The target is the UPF0102 protein C8N44_12159 from Rhodobacterales: MPFDVMPDAGRQLRGLTSYHAGCAAEDGVAAEYERQGCTVLRRRWRGRAGEIDLIAEKDGALIFVEVKKSRSFAAAAARITTRQVGRIFAAAEEYAFAGPRGSLTDFRVDLALVDAHGSVELRENAFAWM

The starting design is a 70-residue minibinder: QSILQIIIQELKQEIKELKAKIRALLAKIAASGGSSSDESRAAEIEILEKEDRYTYRELREFRVAKFEAQ

This is the structural model for those sequences.
């Protein structure tokens, strides 16, 4: 989640700390996927339709991950928007279909929630009912 | 909305069927070792891949519509 940059030195430090906390959240998510046996392929990959926070692979299937951090898992989940859902899938399709298996590439889209303590909750196939 | 869910499931099934056709054609190409029939199969794969991408675009549009409706 974005954090404000303050105009004085204290605000600038908090803004910088928040930026590093955001990077730490993505690092924590990447570590969790690696612990589960996945290989992290890309971070903050930019496609034509948008940016994907993390791309992992396991057993020949791609995993596209949107990372949301807030004070709680529920607050983090509430930050996903309709526009992001569309952009995440469009960017995932772009990446997956450009790869060596083309249209046969298996993939899923996950949501990774991070709370204020840095705990990670993975919601696999978070939009599969969609 | 159950109508949106039905459409989404039908599009998912269509994608599954398109991929199965592509897999079958690729297997025939691999088994044949480069016959003239492989050129026709490759052309058909290209058509199926375009249909697959259009179907993915439709699926995405209905997923967004369903997310908006909840």
């Amino acid at each position: 989640m974005p954090f404000d940059v303050m105009p004085d030195a204290g605000r600038q430090l908090r803004g910088l700390t928040s930026y590093h906390a955001g990077c730490a959240a993505e690092d924590g998510v990447a570590a969790e996927y690696e612990r589960q046996g996945c290989t992290v392929l890309r971070r903050r990959w930019r496609g034509r339709a948008g940016e994907i926070d993390l791309i992992a692979e396991k057993d020949g299937a791609l995993i596209f991950v949107e990372v949301k951090k807030s004070r709680s898992f529920a607050a983090a989940a509430a930050r996903i928007t309709t526009r992001q859902v569309g952009r995440i899938f469009a960017a995932a399709e772009e990446y997956a279909f450009a790869g060596p298996r083309g249209s046969l590439t298996d993939f899923r889209v996950d949501l990774a929630l991070v709370d204020a303590h840095g705990s990670v909750e993975l919601r696999e196939n978070a939009f599969a009912w969609m | 909305q159950s109508i949106l869910q039905i459409i989404i499931q039908e599009l998912k099934q269509e994608i599954k069927e398109l991929k199965a056709k592509i897999r079958a054609l690729l297997a025939k190409i691999a088994a044949s070792g480069g016959s003239s029939s492989d050129e026709s199969r490759a052309a058909e794969i290209e058509i199926l891949e375009k249909e697959d991408r259009y179907t993915y675009r439709e699926l995405r549009e209905f997923r967004v519509a369903k997310f908006e409706a909840q």

The binder meets the site with two helices. Helix 1 lies against the target loop carrying Ser103 and Leu104. Helix 2 runs from that loop along a target helix (Phe97, Glu93, Phe89, Val85) and ends near Ile80 and Trp129. Below, residues numbered up to 70 are the binder's, and those from 80 upward are the target's. All structures and outcomes here are computed, not measured.

The first design, p.Arg63Ile/p.Lys66Gly, scores far below the starting baseline. Near the end of helix 2, Arg63 originally rests on target Phe89 and Lys66 on Trp129. Long cationic side chains suit aromatic faces, and glycine tends to destabilize helices. Either could matter, but the variant cannot be placed reliably on the target, so its contacts are unknown.

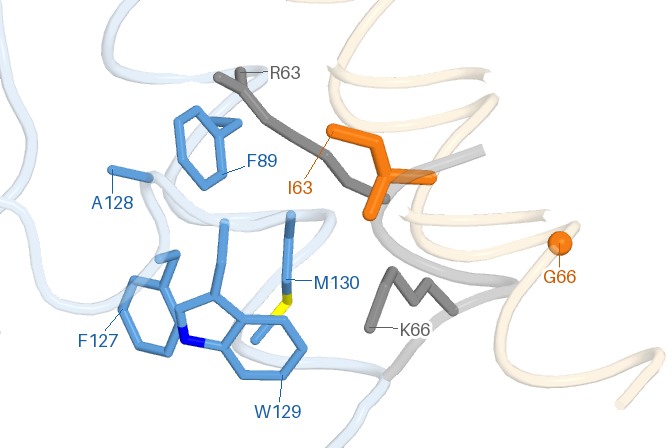
The p.Arg63Ile/p.Lys66Gly variant laid onto the earlier pose, with old side chains gray, new ones orange, and target residues including Phe89 and Trp129 blue. The close-ups each come from a single predicted structure, whose polar contacts are dashed; the description keeps to bonds found in a majority of the models.

With p.Arg63Met/p.Lys66Gln, the predicted loss is again large. These replacements are flexible and comfortable in a helix, so glycine cannot explain both results. Giving up the two cationic contacts together may be the problem, though there is again no trustworthy binding geometry to inspect.

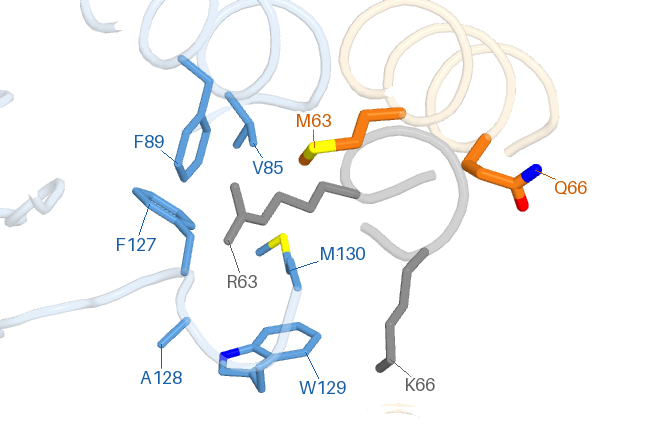
The p.Arg63Met/p.Lys66Gln variant laid onto the earlier pose, near target Phe89, Phe127 and Trp129.

The design p.Leu26Gln/p.Glu49Asp is expected to be a much stronger binder and becomes the baseline. Position 26, in helix 1, only grazes Leu104 with either residue. In helix 2, Glu49 simply rests against Ser103, whereas the shorter Asp49 hydrogen-bonds to it, as Asp52 now does too. Lys19 trades its bond to the Ser103 backbone for a salt bridge with Asp106, and Gln5 reaches Trp129. Better polar pairing with the loop is a plausible cause, although neither swap is tested alone.

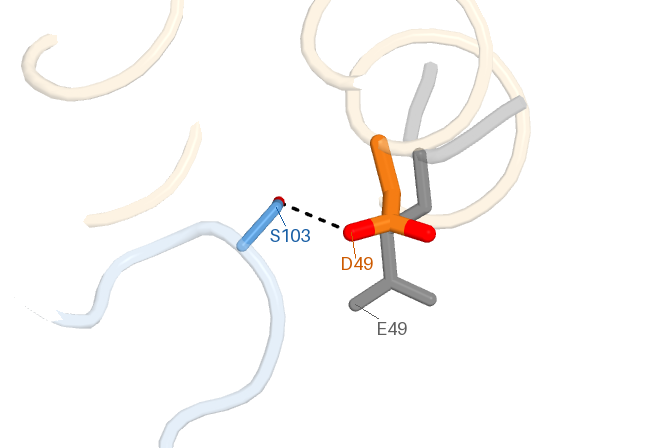
The p.Glu49Asp swap beside target Ser103.

Next, p.Arg53Lys/p.Tyr54Ala gives a predicted gain, and both swaps are carried forward. In mid-helix 2, Lys53 keeps the arginine's contact with Phe97 and also reaches Ser103, perhaps fitting better between the target's helix and loop. Position 54 has no lasting target contact before or after. Elsewhere, Gln70 meets Trp129 as Gln5 leaves it, and Lys12 loses a bond to the Ala128 backbone.

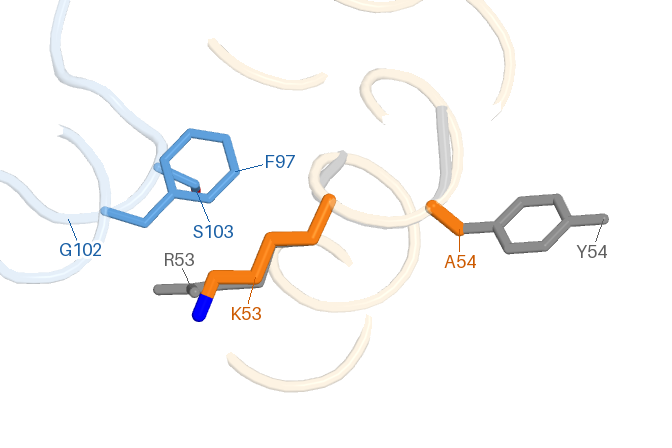
The p.Arg53Lys/p.Tyr54Ala swaps with target Phe97, Gly102 and Ser103.

The pair p.Thr55Val/p.Arg63Tyr is predicted to weaken binding sharply. Position 55 makes no persistent target contact either way. In this baseline, Arg63 lies against Phe89 and Trp129 while hydrogen-bonding to the Phe127 backbone. Tyrosine keeps that bond and leans on Phe127, but leaves the other rings, and Gln9 loses Trp129 and Met130. A rigid ring may be unable to span this surface as arginine does.

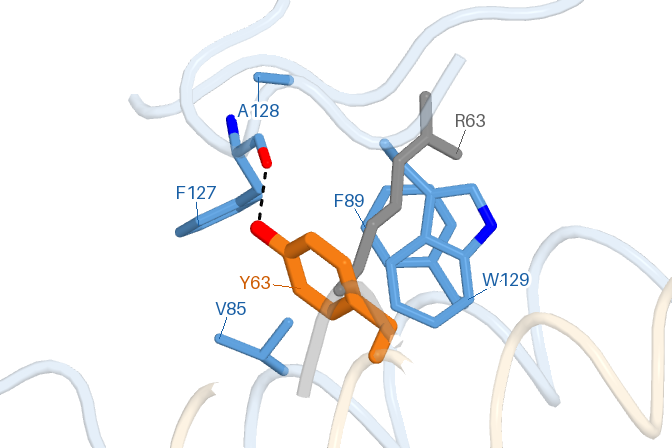
The p.Arg63Tyr swap among target Phe89, Phe127 and Trp129.

By the score, p.Arg63Lys/p.Lys66Leu is far inferior to the baseline. Lysine preserves the charge at 63 but lacks the flat guanidinium group suited to stacking and hydrogen bonding, while leucine removes the charge beside Trp129. Charge at 63 alone seems insufficient, although the variant's placement is too uncertain to say why.

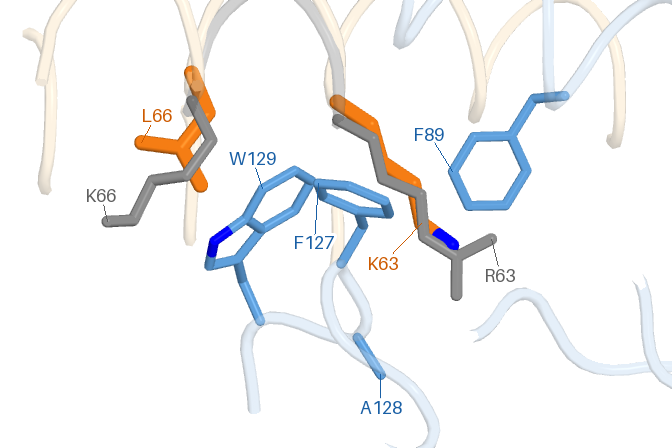
The p.Arg63Lys/p.Lys66Leu swaps with target Phe89, Phe127 and Trp129.

For p.Lys19Gln/p.Phe67Tyr, the result is a large predicted loss. In helix 1, Gln19 stays on Leu104 but exchanges the Asp106 salt bridge and a Thr105 backbone bond for a bond to the Ser103 backbone. At the far end of the interface, Phe67 nestles among Ile80, Thr81, Thr82, Val85, Phe127 and Trp129, and tyrosine loses Thr81 and Trp129. Either the missing charge or a hydroxyl in this largely nonpolar patch could be responsible.

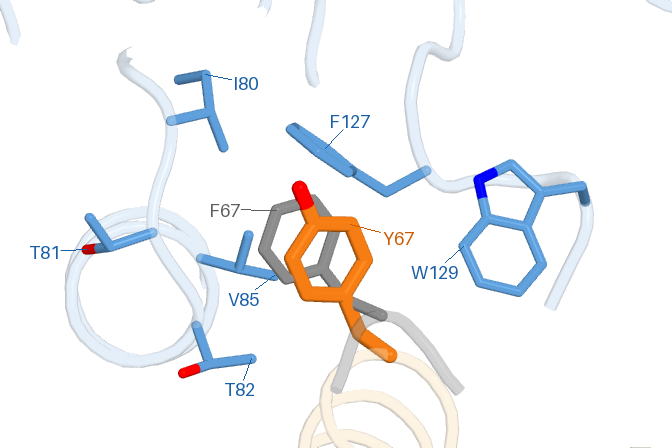
The p.Phe67Tyr swap with target Ile80, Thr82, Val85, Phe127 and Trp129.

The design p.Asp52Trp/p.Arg60Thr scores far below the baseline. Trp52 gives up the Ser103 hydrogen bond and spreads across Glu93, Phe97 and Ser103. Two turns along helix 2, Arg60 covers Phe89 and Ala90 and pairs with Glu93, while threonine keeps only Phe89. Leaving Glu93 without its partner, next to a bulky ring, may outweigh the added packing.

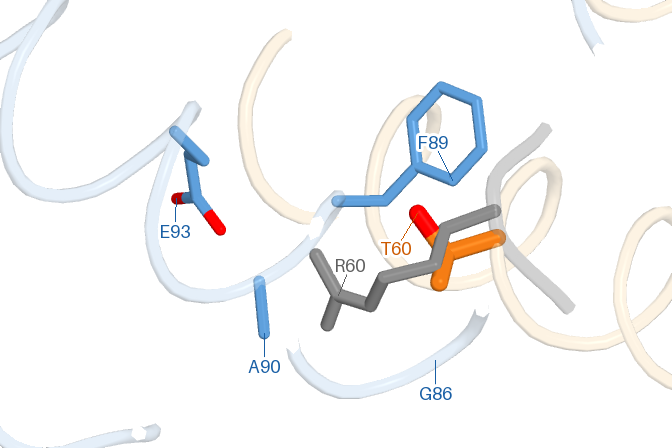
The p.Arg60Thr swap facing target Phe89, Ala90 and Glu93.

The combination p.Arg23Leu/p.Asp52Val is predicted to strengthen binding and becomes the baseline. In helix 1, Arg23 touches Leu104 and pairs with Asp106, but also sits near the like-charged target Arg101. Leucine keeps the Leu104 contact and drops both charge interactions. Val52 replaces a hydrogen bond to Ser103 with packing. Relief of repulsion and a more nonpolar fit against the loop could both contribute.

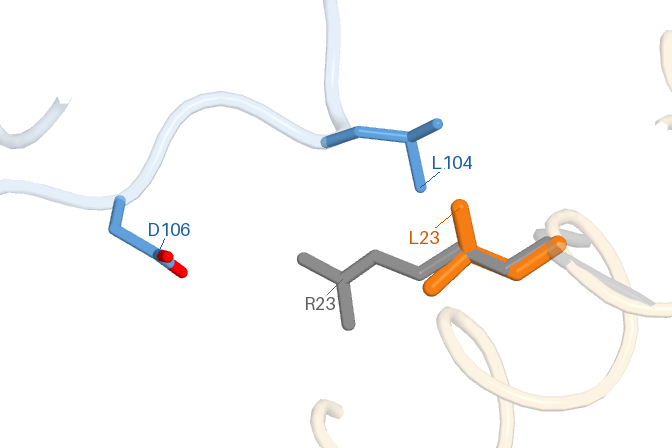
The p.Arg23Leu swap beside target Leu104 and Asp106.

With p.Val52Leu/p.Lys66Ala, the score hardly moves, so the baseline stays. Leu52 sits on Ser103 as valine does, and Ala66 touches Met130 instead of Trp129. Arg63 and Phe67 also lose Trp129, and Arg63 its backbone bond, but Ile8 and Phe67 pick up Met130 and Lys12 bonds to the Ala128 backbone. Lys66 thus looks replaceable when the target's tail finds other partners.

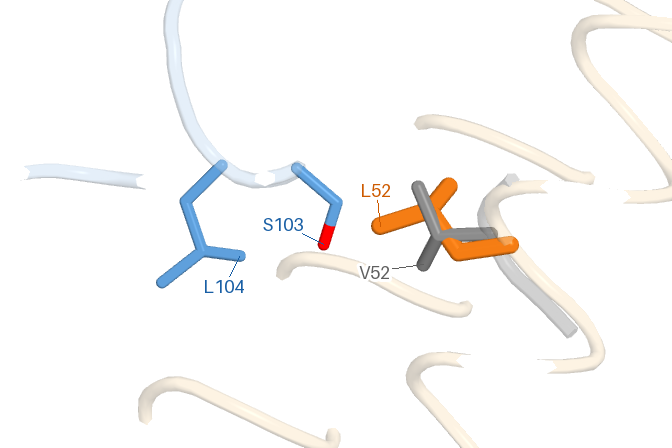
The p.Val52Leu swap with target Ser103 and Leu104.

The p.Lys19Tyr/p.Arg63Val design is expected to be a much weaker binder. Tyr19 lies on Ser103 and Leu104 and bonds to the Ser103 backbone, but loses lysine's links to Thr105 and Asp106. Val63 touches Phe89, Phe127 and Ala128 without arginine's hydrogen bond, and Trp129 slips away from positions 63, 66 and 67. As with Gln19, the lost salt bridge is a suspect, though valine's poor helix propensity may add to the cost.

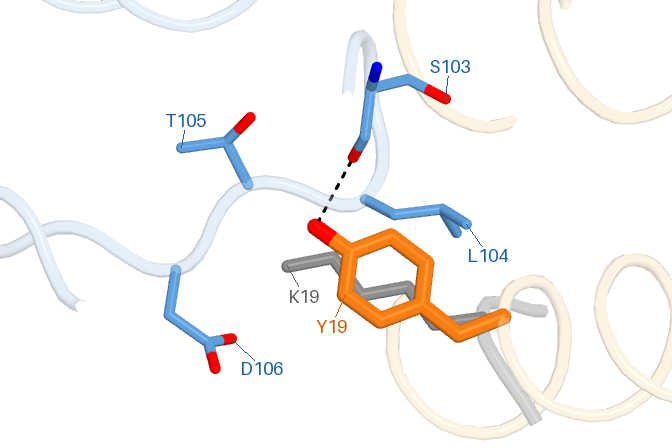
The p.Lys19Tyr swap against target Ser103, Leu104, Thr105 and Asp106.

The pair p.Gln26Leu/p.Arg63Ile scores about level with the baseline and is not kept. Restored Leu26 still only brushes Leu104, hinting that Asp49 matters more in the earlier predicted gain. Ile63 gives up Trp129 and the backbone bond but contacts Phe89, Phe127 and Ala128. Arginine is therefore not indispensable here. Since valine has the same partners, suspicion in the previous design shifts toward Tyr19.

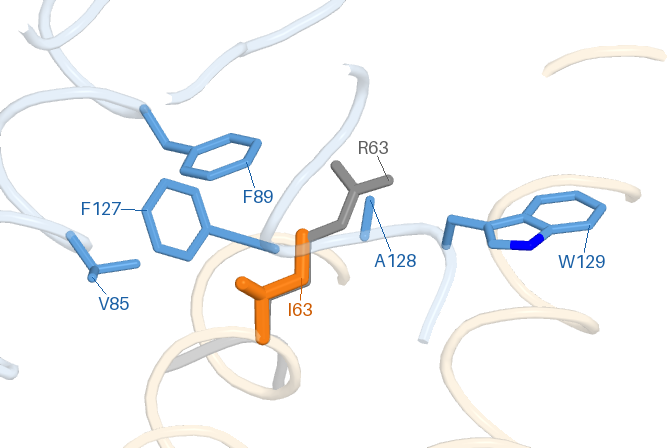
The p.Arg63Ile swap among target Phe89, Phe127, Ala128 and Trp129.

A predicted loss follows from p.Lys66Gln/p.Phe67Ile. Gln66 retains Trp129 and adds Met130, whereas Ile67 reaches only Thr82 and Val85, leaving much of phenylalanine's patch uncovered. Arg63 also loses Trp129 and its Phe127 bond, and Val64 loses Val85. The smaller, branched residue at 67 seems the likelier cause.

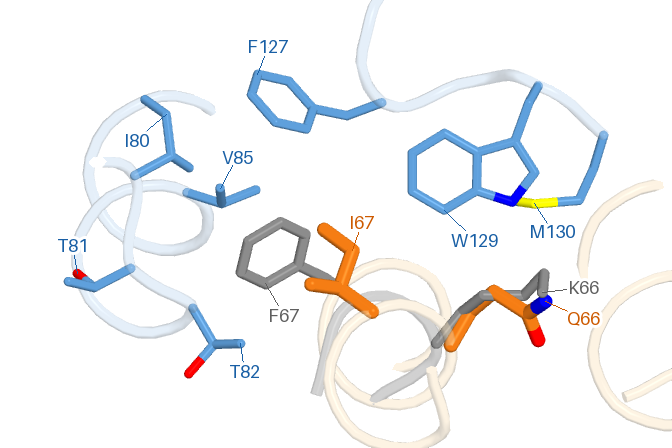
The p.Lys66Gln/p.Phe67Ile swaps with target Thr82, Val85, Trp129 and Met130.

The design p.Arg60Gln/p.Phe67Met is far inferior by the score. Gln60 bonds to the Gly86 backbone instead of engaging Phe89, Ala90 and Glu93. Met67 holds only Thr82, and Arg63 again loses Trp129 and its backbone bond. A flexible hydrophobic chain appears not to reproduce the ring's broad fit, though the cost cannot be divided between the swaps.

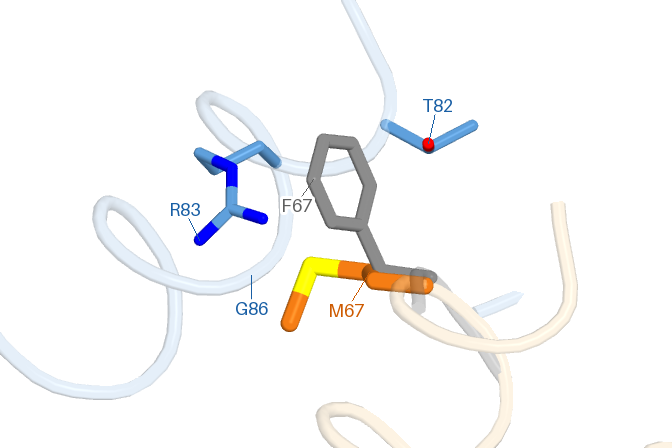
The p.Phe67Met swap near target Thr82, Arg83 and Gly86, with the old binder laid onto the new pose.

Making p.Val64Leu/p.Phe67Thr is predicted to weaken binding greatly. Position 64, a turn before 67, shifts from Val85 to Thr82 and Gly86. The small, polar Thr67 touches only Met130, and Arg63 suffers the same losses as before. Phenylalanine may both fill its patch and help seat this end of helix 2.

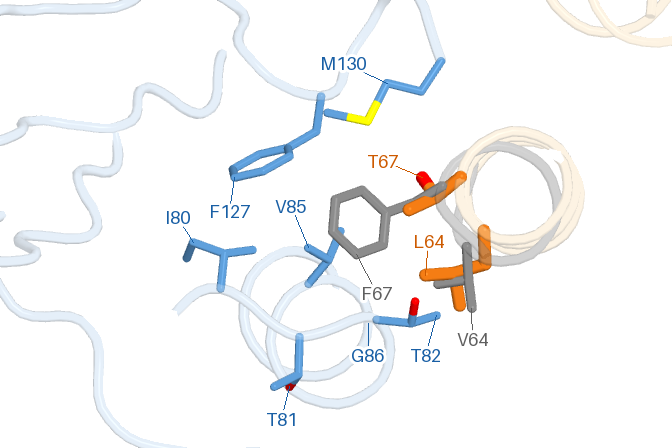
The p.Val64Leu/p.Phe67Thr swaps with target Thr82, Val85, Gly86 and Met130.

For p.Arg60Ala/p.Glu68Asn, predicted binding is essentially unchanged, and the baseline stands. Ala60 keeps Phe89 but loses Ala90 and Glu93. However, binder Arg57 takes over the Glu93 salt bridge, and Asn68 adds a hydrogen bond to Thr82, which glutamate only touches. This suggests that Glu93 benefits from a positive partner, which need not come from position 60.

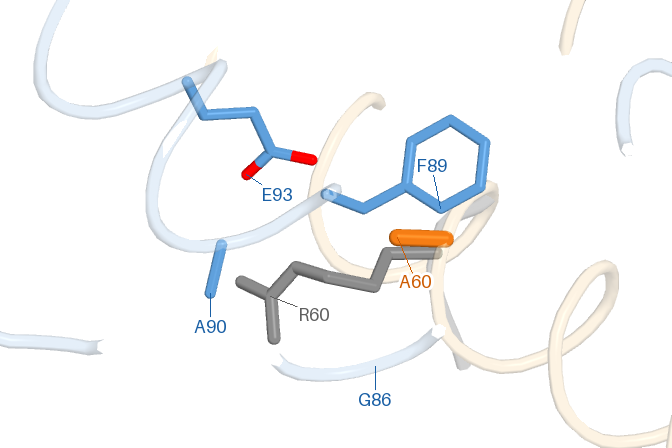
The p.Arg60Ala swap facing target Phe89, Ala90 and Glu93.

The p.Gln9Val/p.Arg63Phe design scores below the baseline. In helix 1, Gln9 only skims Trp129, and valine has no stable contact. Phe63 meets Phe89, Phe127 and Ala128 but loses Trp129 and the backbone bond. The tolerated isoleucine does the same, so these contacts alone do not explain the drop.

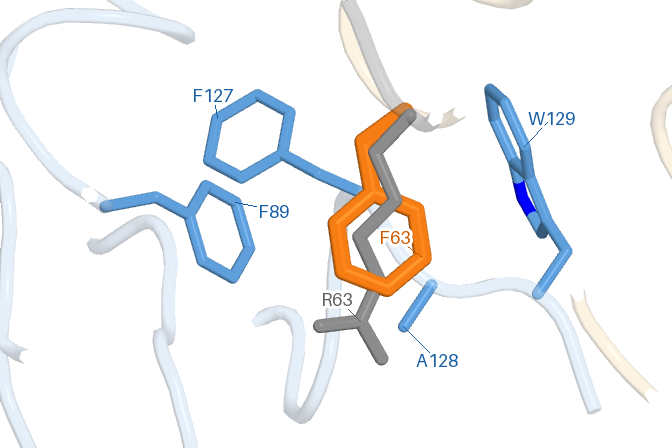
The p.Arg63Phe swap among target Phe89, Phe127, Ala128 and Trp129.

With p.Gln9Val/p.Val52Ile, there is no clear predicted gain or loss, and neither swap is adopted. Val9 here lightly touches Trp129 and Met130, while Ile52 keeps valine's contact with Ser103. Position 52 seems to accept several aliphatic shapes, and the tolerance of Val9 points to Phe63 as the likelier liability in the preceding design.

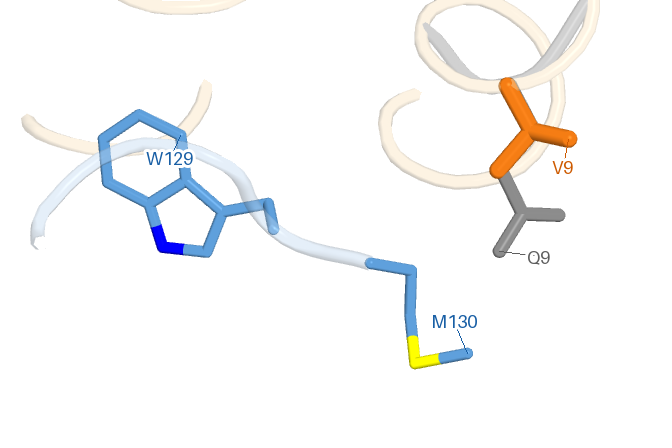
The p.Gln9Val swap near target Trp129 and Met130.

The design p.Gln5Met/p.Asp49Tyr is expected to be a weaker binder. Early in helix 1, Met5 loses glutamine's faint contact with Trp129 and Met130. Tyr49 rests on Leu104 but gives up the hydrogen bond to Ser103. That fits a preference for a short hydrogen-bond acceptor at 49, although the paired swap prevents a firm assignment.

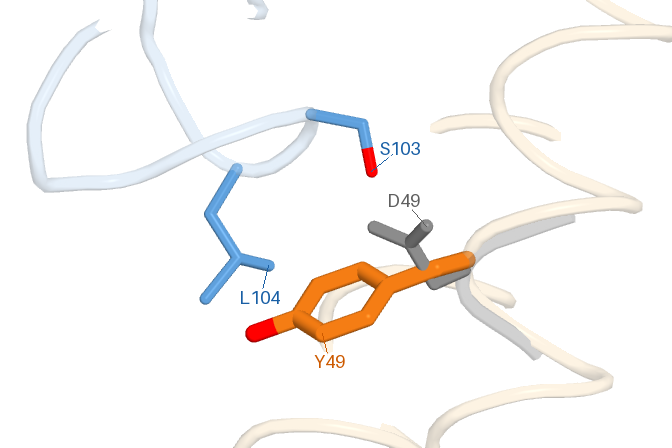
The p.Asp49Tyr swap beside target Ser103 and Leu104.

The best design overall carries p.Arg23Leu/p.Leu26Gln/p.Glu49Asp/p.Asp52Val/p.Arg53Lys/p.Tyr54Ala. It scores far above the start, and its interface is modelled with confidence.

Its sequence is: QSILQIIIQELKQEIKELKAKILALQAKIAASGGSSSDESRAAEIEILDKEVKATYRELREFRVAKFEAQ

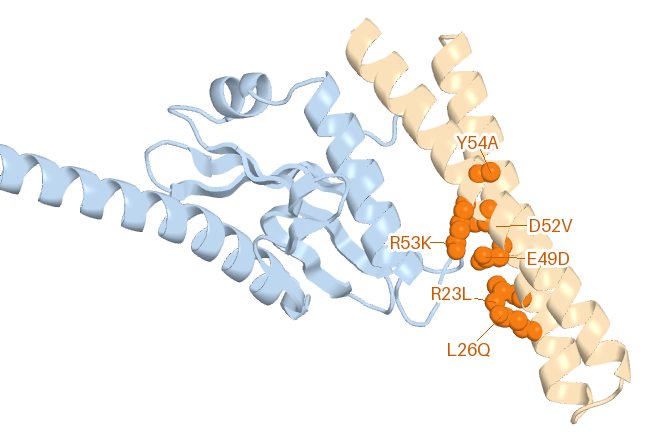
The whole final complex, with the target pale blue, the binder pale orange and side chains that differ from the start as orange spheres.

At the target's Ser103 to Asp106 loop, the predictions favor a mix of precise polar contacts and modest nonpolar ones. That means Lys19 pairing with Asp106, a short acceptor such as Asp49 for Ser103, aliphatic residues at 22 and 23 against Leu104, and valine, leucine or isoleucine at 52. Along the target helix, they favor Lys53 and Tyr56 against Phe97, plus a positive partner for Glu93 from position 60 or 57. At the other end, they favor Phe67 in the patch around Ile80, Val85 and Phe127, with arginine at 63, where isoleucine is tolerated in one setting.

Because the swaps come in pairs, these individual preferences remain inferences. With that caveat, the predictions argue against replacing Phe67 or Lys19, putting aromatic rings at 49 or 63, changing Arg63 and Lys66 together, or leaving Glu93 unpaired.